# Changes to an antibody Fv against a carrier domain-containing protein

The starting design is an antibody Fv set against a mostly helical face of a carrier domain-containing protein from Paenibacillaceae. All structures and outcomes here are computed predictions about the interface, not measurements.

Target: MKPIMETVKETLSAYLSIKPEEIGDEDRLYESLGIDSAAIVSLLLELEQACGVAFDLEELTPEHLASVRSLSLTIQALKDDE

Starting design: VH: QVQLQESGPGLVKPSETLSLTCTVSGFTSETSNVHWVRQAPGKGLEWLGVIYYGDLTGYNTPFTSRLTISVDTSKNQFSLKLSSVTAADTAVYYCARRESGSLLHWGQGTLVTVSS VL: EIVLTQSPDFQSVTPKEKVTITCRASQSISSHLHWYQQKPDQSPKLLIKHASTLESGIPSRFSGSGSGTDFTLTINSLEAEDAATYYCQQSRLFLYTFGQGTKLEIK

The two are predicted to dock like this:
Amino acid sequence: MKPIMETVKETLSAYLSIKPEEIGDEDRLYESLGIDSAAIVSLLLELEQACGVAFDLEELTPEHLASVRSLSLTIQALKDDE
Amino acid sequence: QVQLQESGPGLVKPSETLSLTCTVSGFTSETSNVHWVRQAPGKGLEWLGVIYYGDLTGYNTPFTSRLTISVDTSKNQFSLKLSSVTAADTAVYYCARRESGSLLHWGQGTLVTVSS
Amino acid sequence: EIVLTQSPDFQSVTPKEKVTITCRASQSISSHLHWYQQKPDQSPKLLIKHASTLESGIPSRFSGSGSGTDFTLTINSLEAEDAATYYCQQSRLFLYTFGQGTKLEIK
């Protein structure tokens, strides 16, 4: 079983065509990694498959999606509630 | 079933590091989450942070520079370290576990007094 | 940060009366609001989860309602043992916050 943040970084790495080690825990998805509003939906769908969770897009806020850390914490809470 | 118990020194000197442990039973490290909450005497509850499997942590904003939450899976022990303490850090410290979206299981709490 | 504001801060109540405590959130938290009871020198105890779901083992005189920003904890027939401080807490974001507390005392 792989830590959620590691999976998140691997998914971001493939999506952005950069190395996982270039992605910091505190990197901001929009401001630093350049993931725009159109791309975020595709990314969340990939994360659903990679992490085995289901997002409720109506429940997600800018704070959930702010950084690699906050996204990872959001996903982890979903997995723990299963 | 699920049990949590805090332990640590009751007295810490100002400017030093407050160090606590939470000993847990009744769940596995792969599904573990441990939250830390404190309560100053006569005051309300204050959430400090959480740790999940794989050392994923989240800290309350005022504590991001001073707080470290960690786990030793070989001992089923979670640790809290708060550096550079002052009298404002005097509180009862609780560890708790989230279940089904809420903090269901709580330790009994341990009082830490910051005083010279 | 989501601020939770409880009302009232303090209430002196008579047994058998209906008691209502409110919690208002600074932004919508959907139904991610939970209620805890804390008696002197004890740990908090979960009463209500997800705004309205009664935790197992909690007396049915406790109930919760609300969604979005306005939430209510109700004790329909107060018992002497219900003298305690009550807290709301939100989990909409990973950065949990608690309300400031509402202390209930028996007249």
């Amino acid at each position: 079983m792989k830590p959620i943040m590691e999976t998140v970084k691997e998914t971001l790495s493939a999506y952005l065509s950069i190395k996982p080690e270039e992605i910091g825990d505190e990197d901001r998805l929009y401001e630093s990694l350049g993931i725009d509003s159109a791309a975020i939906v595709s990314l969340l769908l990939e994360l659903e498959q990679a992490c085995g969770v289901a997002f409720d897009l109506e429940e997600l806020t800018p704070e959930h999606l702010a950084s690699v850390r906050s996204l990872s914490l959001t996903i982890q809470a979903l997995k723990d509630d299963e | 079933q699920v049990q949590l118990q805090e332990s640590g020194p009751g007295l810490v000197k100002p400017s030093e590091t407050l160090s606590l442990t939470c000993t847990v039973s009744g769940f596995t490290s792969e599904t573990s989450n441990v939250h830390w909450v404190r309560q100053a005497p006569g005051k309300g509850l204050e959430w400090l942070g959480v740790i999940y499997y794989g050392d994923l942590t989240g800290y309350n904003t005022p504590f991001t520079s001073r707080l470290t939450i960690s786990v030793d899976t070989s001992k089923n022990q979670f640790s809290l370290k708060l550096s550079s303490v002052t009298a404002a850090d005097t509180a009862v410290y609780y560890c708790a576990r989230r279940e089904s979206g809420s903090l269901l299981h709580w330790g009994q709490g341990t009082l830490v007094t910051v005083s010279s | 940060e989501i601020v939770l504001t409880q009302s009232p801060d303090f209430q002196s109540v008579t047994p058998k009366e209906k008691v209502t405590i409110t919690c208002r959130a600074s932004q919508s938290i959907s139904s991610h609001l939970h209620w805890y009871q804390q008696k002197p020198d004890q740990s908090p105890k979960l009463l209500i989860k997800h705004a309205s779901t009664l935790e197992s083992g909690i007396p049915s005189r406790f109930s919760g309602s609300g969604s979005g920003t306005d939430f209510t904890l109700t004790i329909n027939s107060l018992e002497a043992e219900d003298a305690a401080t009550y807290y709301c807490q939100q989990s909409r974001l990973f950065l949990y916050t608690f309300g400031q507390g509402t202390k209930l005392e028996i007249k």

Binder residues are marked HC (heavy chain) or LC (light chain) and numbered sequentially along each chain; unmarked residues are the target's.

In CDR-H2, HC Y52 and HC L56 rest on the helix bearing L73 and Q76, while HC Y53 and HC T57 hydrogen-bond to M1 and R69 respectively. HC R98 forms a salt bridge with D81. CDR-L1 meets E59, and CDR-L3 stretches from there past H64 to S70 and L73. Each mutant is compared with the reference, the best design so far.

## HC L56->W

Problem: Would the binder bind better or worse after HC L56->W?

Solution: Far worse, by prediction. Leucine lies against S72, L73 and Q76, whereas the mutant cannot be placed reliably. Tryptophan may be too bulky here.

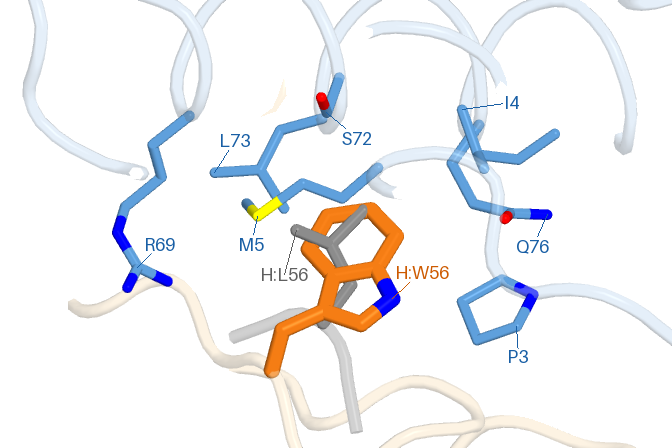
HC L56->W near S72, L73 and Q76, with the old side chain gray, the new one orange and target residues blue. Only one of the repeated predictions is pictured each time, with dashes for its possible hydrogen bonds; the text counts only contacts that most of the models share.

## HC Y52->F / LC L93->G

Problem: Does HC Y52->F / LC L93->G make the association less stable?

Solution: Yes, predicted stability falls. Phenylalanine keeps tyrosine's packing on L73, Q76 and D80, but glycine gives up leucine's packing on E63 and H64, only grazing the latter. That loss is the likelier cause, though neither change is isolated.

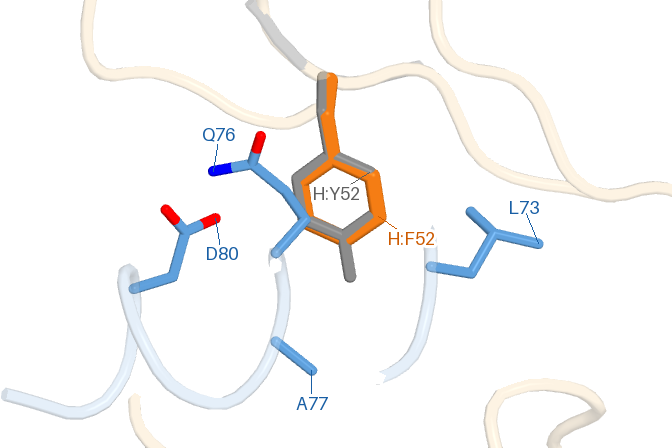
HC Y52->F beside L73, Q76 and D80.

## HC S32->Y / LC L93->D

Problem: How does HC S32->Y / LC L93->D alter recognition of the target?

Solution: Predicted recognition improves, and this mutant becomes the reference. LC D93 trades packing on E63 and H64 for a hydrogen bond to H64, a natural partner for a carboxylate. HC 32, in CDR-H1, has no lasting target contact before or after. Either change could contribute.

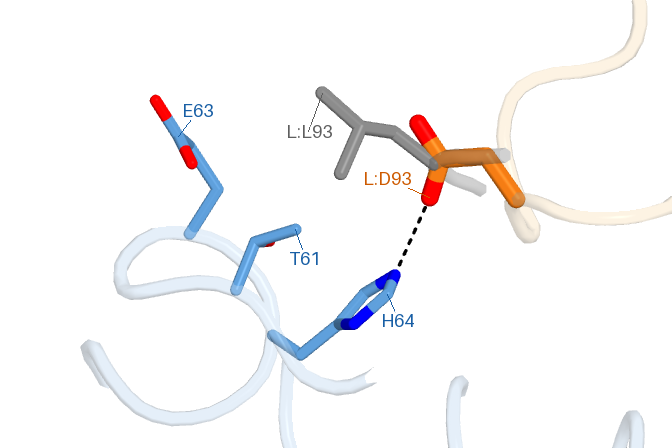
LC L93->D beside E63 and H64.

## HC G54->L / LC D93->G

Problem: In deciding what to keep, should we expect HC G54->L / LC D93->G to bind worse than the reference?

Solution: Yes, predicted binding is far worse. In the reference, HC G54 brushes P3 and LC D93 bonds to H64; the mutant has no dependable placement. Crowding near P3 and removal of the carboxylate are both plausible causes.

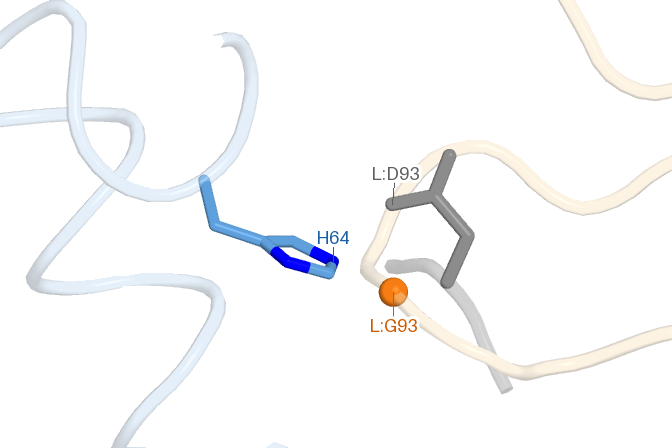
LC D93->G beside H64.

## HC T31->D

Problem: Would the HC T31->D mutant bind less well than the reference?

Solution: No, it should bind about as well in the model, and the reference stays. This CDR-H1 position stops packing on M1 and just reaches Q76. Hydrogen bonds appear from HC Y52 to D80 and LC H32 to D81, while HC R98 loses its bond to the A77 backbone. Gains and losses seem to cancel.

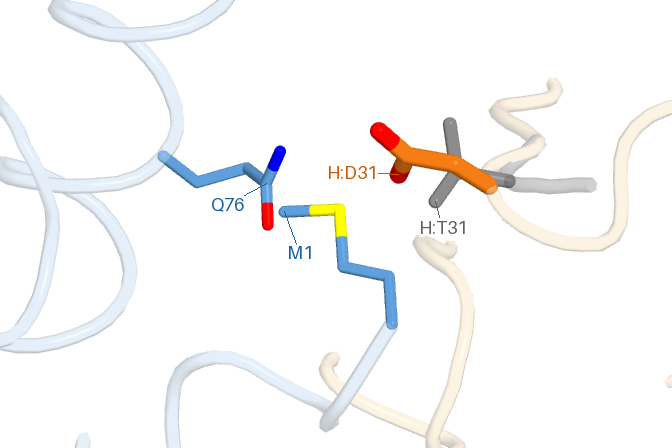
HC T31->D with M1 and Q76.

## HC N33->R / HC G54->F

Problem: Would binding be better or worse after HC N33->R / HC G54->F?

Solution: Much worse, as modelled. The original residues only skim D80 and P3 respectively. Their larger replacements may not fit, but the mutant's position is too uncertain to tell.

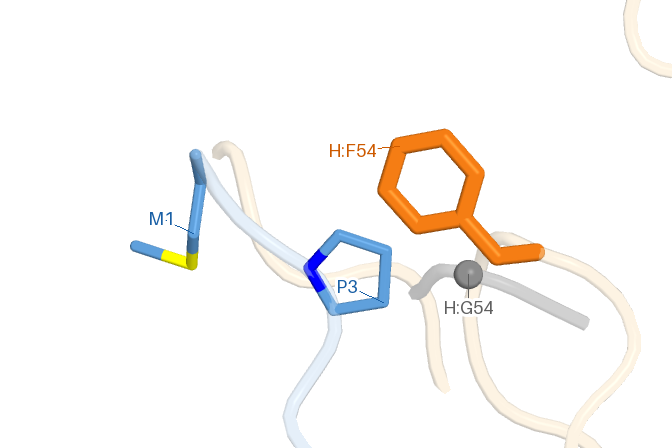
HC G54->F near M1 and P3.

## HC Y52->A / HC Y53->F

Problem: Does HC Y52->A / HC Y53->F destabilise the association?

Solution: Yes, it is predicted to be far less stable. HC A52 gives up packing on L73 and scarcely reaches Q76. HC F53 lies against M1 and P3 but lacks the hydroxyl that bonds to M1's backbone. HC L56 gains packing on Q76, yet the bonds from HC R98 to A77 and LC D93 to H64 disappear. These losses probably add up.

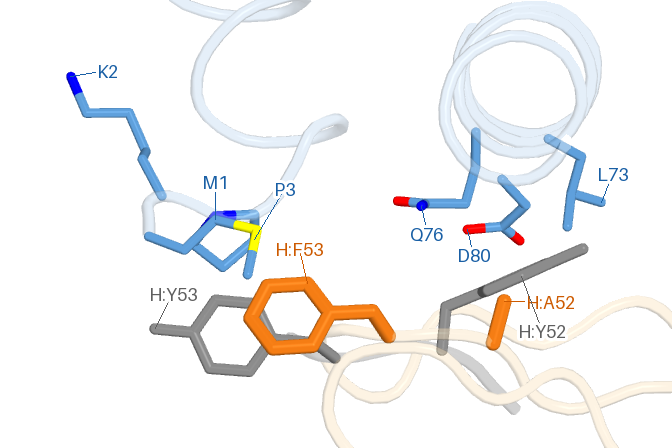
HC Y52->A / HC Y53->F with M1, P3, L73 and Q76.

## HC Y52->V

Problem: How does HC Y52->V alter the way the binder recognises the target?

Solution: Recognition improves in the prediction, making this the reference. Valine keeps the packing on Q76 but leaves L73. New packing joins HC L56 to M5, LC R92 to T61 and LC D93 to E63, while HC Y53 leaves P3 and the bonds from HC R98 to A77 and LC D93 to H64 go. A compact, branched side chain may let the interface resettle while still supporting Q76.

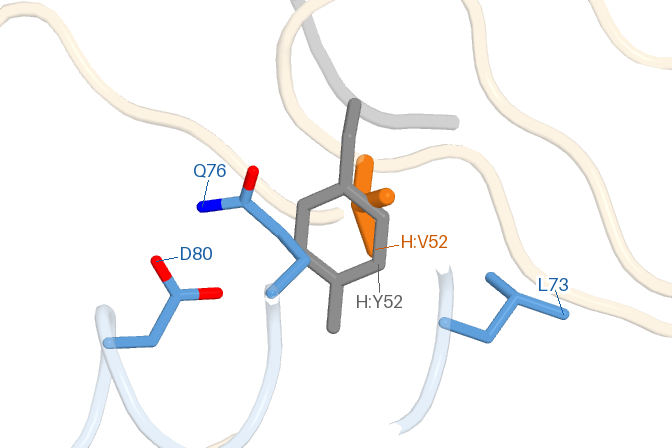
HC Y52->V beside L73, Q76 and D80.

## LC D93->G

Problem: As we choose among designs, should LC D93->G bind worse than the reference?

Solution: Yes, it is expected to bind far worse. Aspartate's packing on E63 gives way to a faint touch on H64, although HC Y53 regains P3. Glycine may also leave CDR-L3 too flexible.

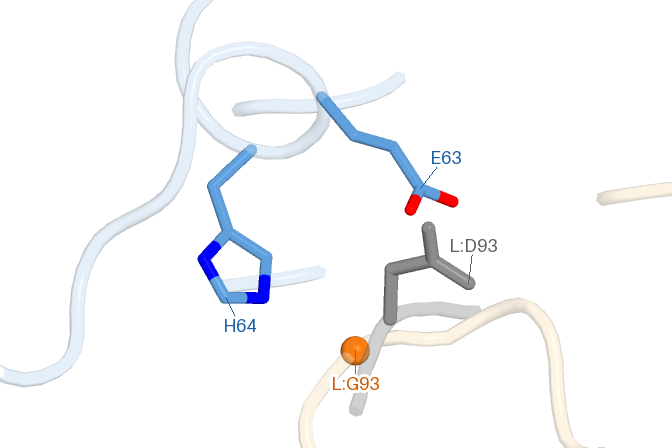
LC D93->G with E63 and H64.

## HC T31->S / LC R92->Y

Problem: Would HC T31->S / LC R92->Y bind less well than the reference?

Solution: Yes, far less well by prediction. Serine loses threonine's packing on M1. Tyrosine keeps the backbone-mediated bonds with E59 and H64 and lies against E59 and T61, but cannot form arginine's salt bridge with E59. New contacts from HC G101 to D81 and LC F94 to S70 apparently do not compensate.

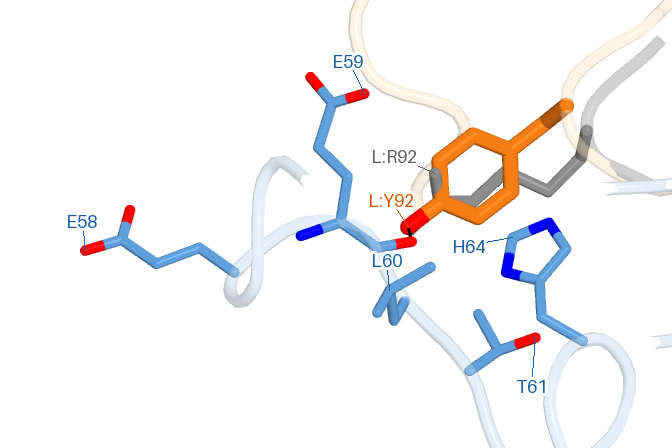
LC R92->Y beside E59, T61 and H64.

## HC Y53->L / HC L56->Y

Problem: Would the binder do better or worse after HC Y53->L / HC L56->Y?

Solution: Computed binding is far worse. In the reference, HC Y53 bonds to M1's backbone and HC L56 nestles against M5, S72 and L73. No trustworthy arrangement emerges for the mutant, but leucine cannot supply that bond, and tyrosine may crowd the helix.

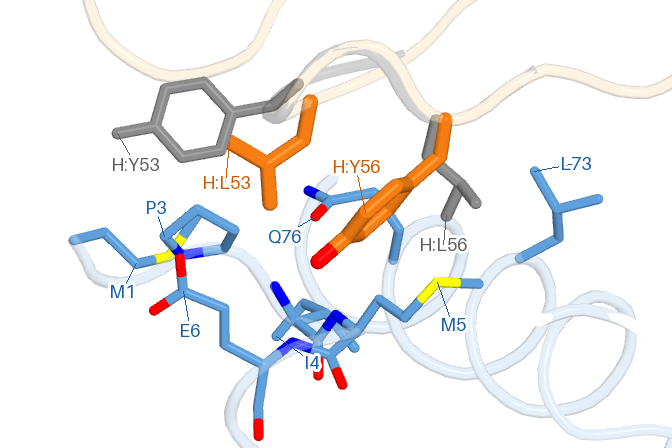
HC Y53->L / HC L56->Y laid onto the reference's pose, near M1, M5 and L73.

## LC F94->L

Problem: Does LC F94->L make the association less stable?

Solution: Yes, predicted stability drops sharply. Phenylalanine rests on L73; leucine keeps that contact, adds E63, H64 and S70, and bonds to E63 through its backbone. The contacts do not explain the drop, though an aromatic ring may matter here.

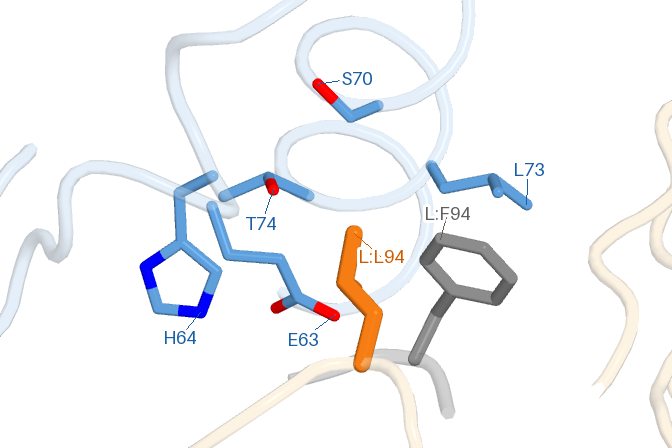
LC F94->L among E63, H64, S70 and L73.

## LC R92->Q / LC F94->W

Problem: How does LC R92->Q / LC F94->W affect recognition?

Solution: Modelled recognition improves, and both changes enter the reference. Tryptophan stays on L73 and adds packing and a hydrogen bond at S70. Glutamine keeps the backbone bond to H64 but loses E59 and T61, and LC D93 leaves E63. The larger ring, with its hydrogen-bond donor, may outweigh those losses, but its effect is not isolated.

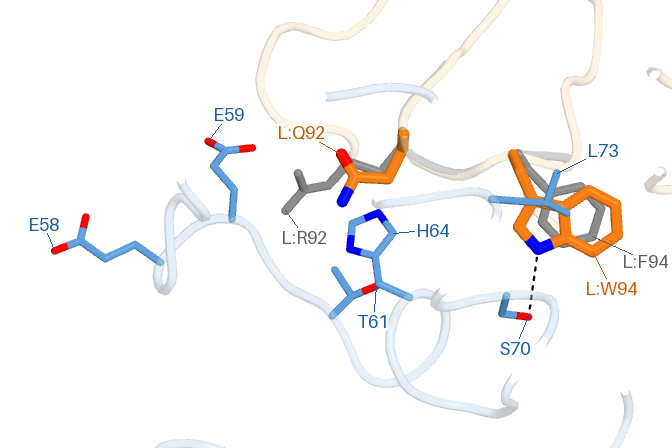
LC R92->Q / LC F94->W with E59, H64, S70 and L73.

## HC Y32->L / LC W94->F

Problem: For deciding what to keep, should HC Y32->L / LC W94->F bind worse than the reference?

Solution: Yes, it is predicted to. Phenylalanine still covers S70 and L73 but loses the hydrogen bond to S70. Neither residue at HC 32 holds a target contact, although an indirect effect on the loop is possible.

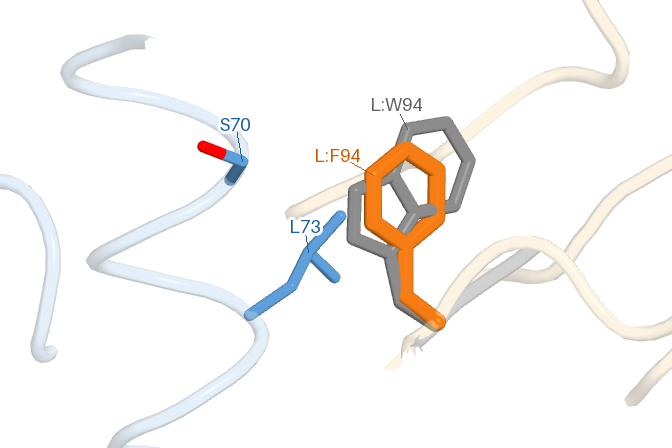
LC W94->F beside S70 and L73.

## HC V52->I / HC G54->D

Problem: Would HC V52->I / HC G54->D bind less well than the reference?

Solution: Yes, expected binding is much weaker. Valine sits on Q76 and glycine grazes P3, while the mutant finds no convincing position. CDR-H2 may lack room for the added atoms, or need glycine's backbone freedom.

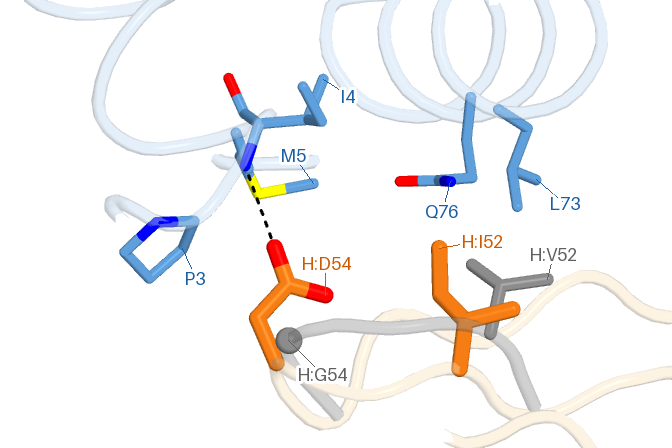
HC V52->I / HC G54->D near P3, M5 and Q76.

## What this target wants

The best design carries HC S32->Y / HC Y52->V / LC R92->Q / LC L93->D / LC F94->W and is predicted to bind far better than the start.

Its sequence: VH: QVQLQESGPGLVKPSETLSLTCTVSGFTSETYNVHWVRQAPGKGLEWLGVIVYGDLTGYNTPFTSRLTISVDTSKNQFSLKLSSVTAADTAVYYCARRESGSLLHWGQGTLVTVSS VL: EIVLTQSPDFQSVTPKEKVTITCRASQSISSHLHWYQQKPDQSPKLLIKHASTLESGIPSRFSGSGSGTDFTLTINSLEAEDAATYYCQQSQDWLYTFGQGTKLEIK

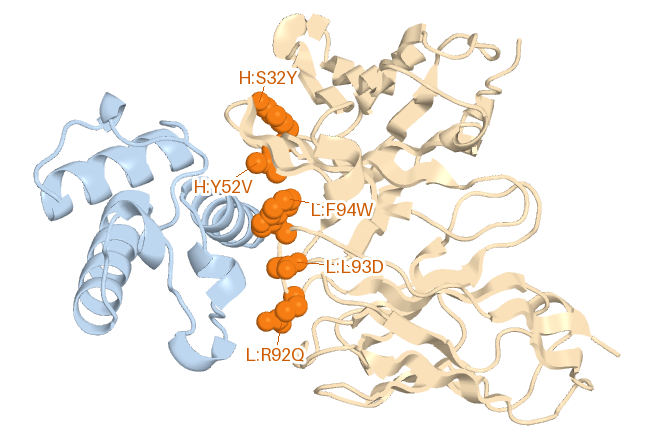
The final complex, with the target pale blue, the binder pale orange and side chains that differ from the start as orange spheres.

In the heavy chain, the predictions favor compact hydrophobic residues against the helices: HC V52 on Q76, and HC L56 on M5, S72 and L73. Polar contacts surround them, from HC Y53 to M1's backbone, HC T57 to R69, HC T31 to D80 and the positively charged HC R98 to D81.

In the light chain, they favor tryptophan at LC 94 on S70 and L73, together with LC Q92, whose backbone bonds to H64. LC S30 and LC H32 hydrogen-bond to E59.

The predictions argue against glycine at LC 93, even though the final aspartate is not a main contact, and against leucine at LC 94 or large rings at HC 56. They also favor keeping HC Y53 and HC G54, though that evidence comes only from combined changes.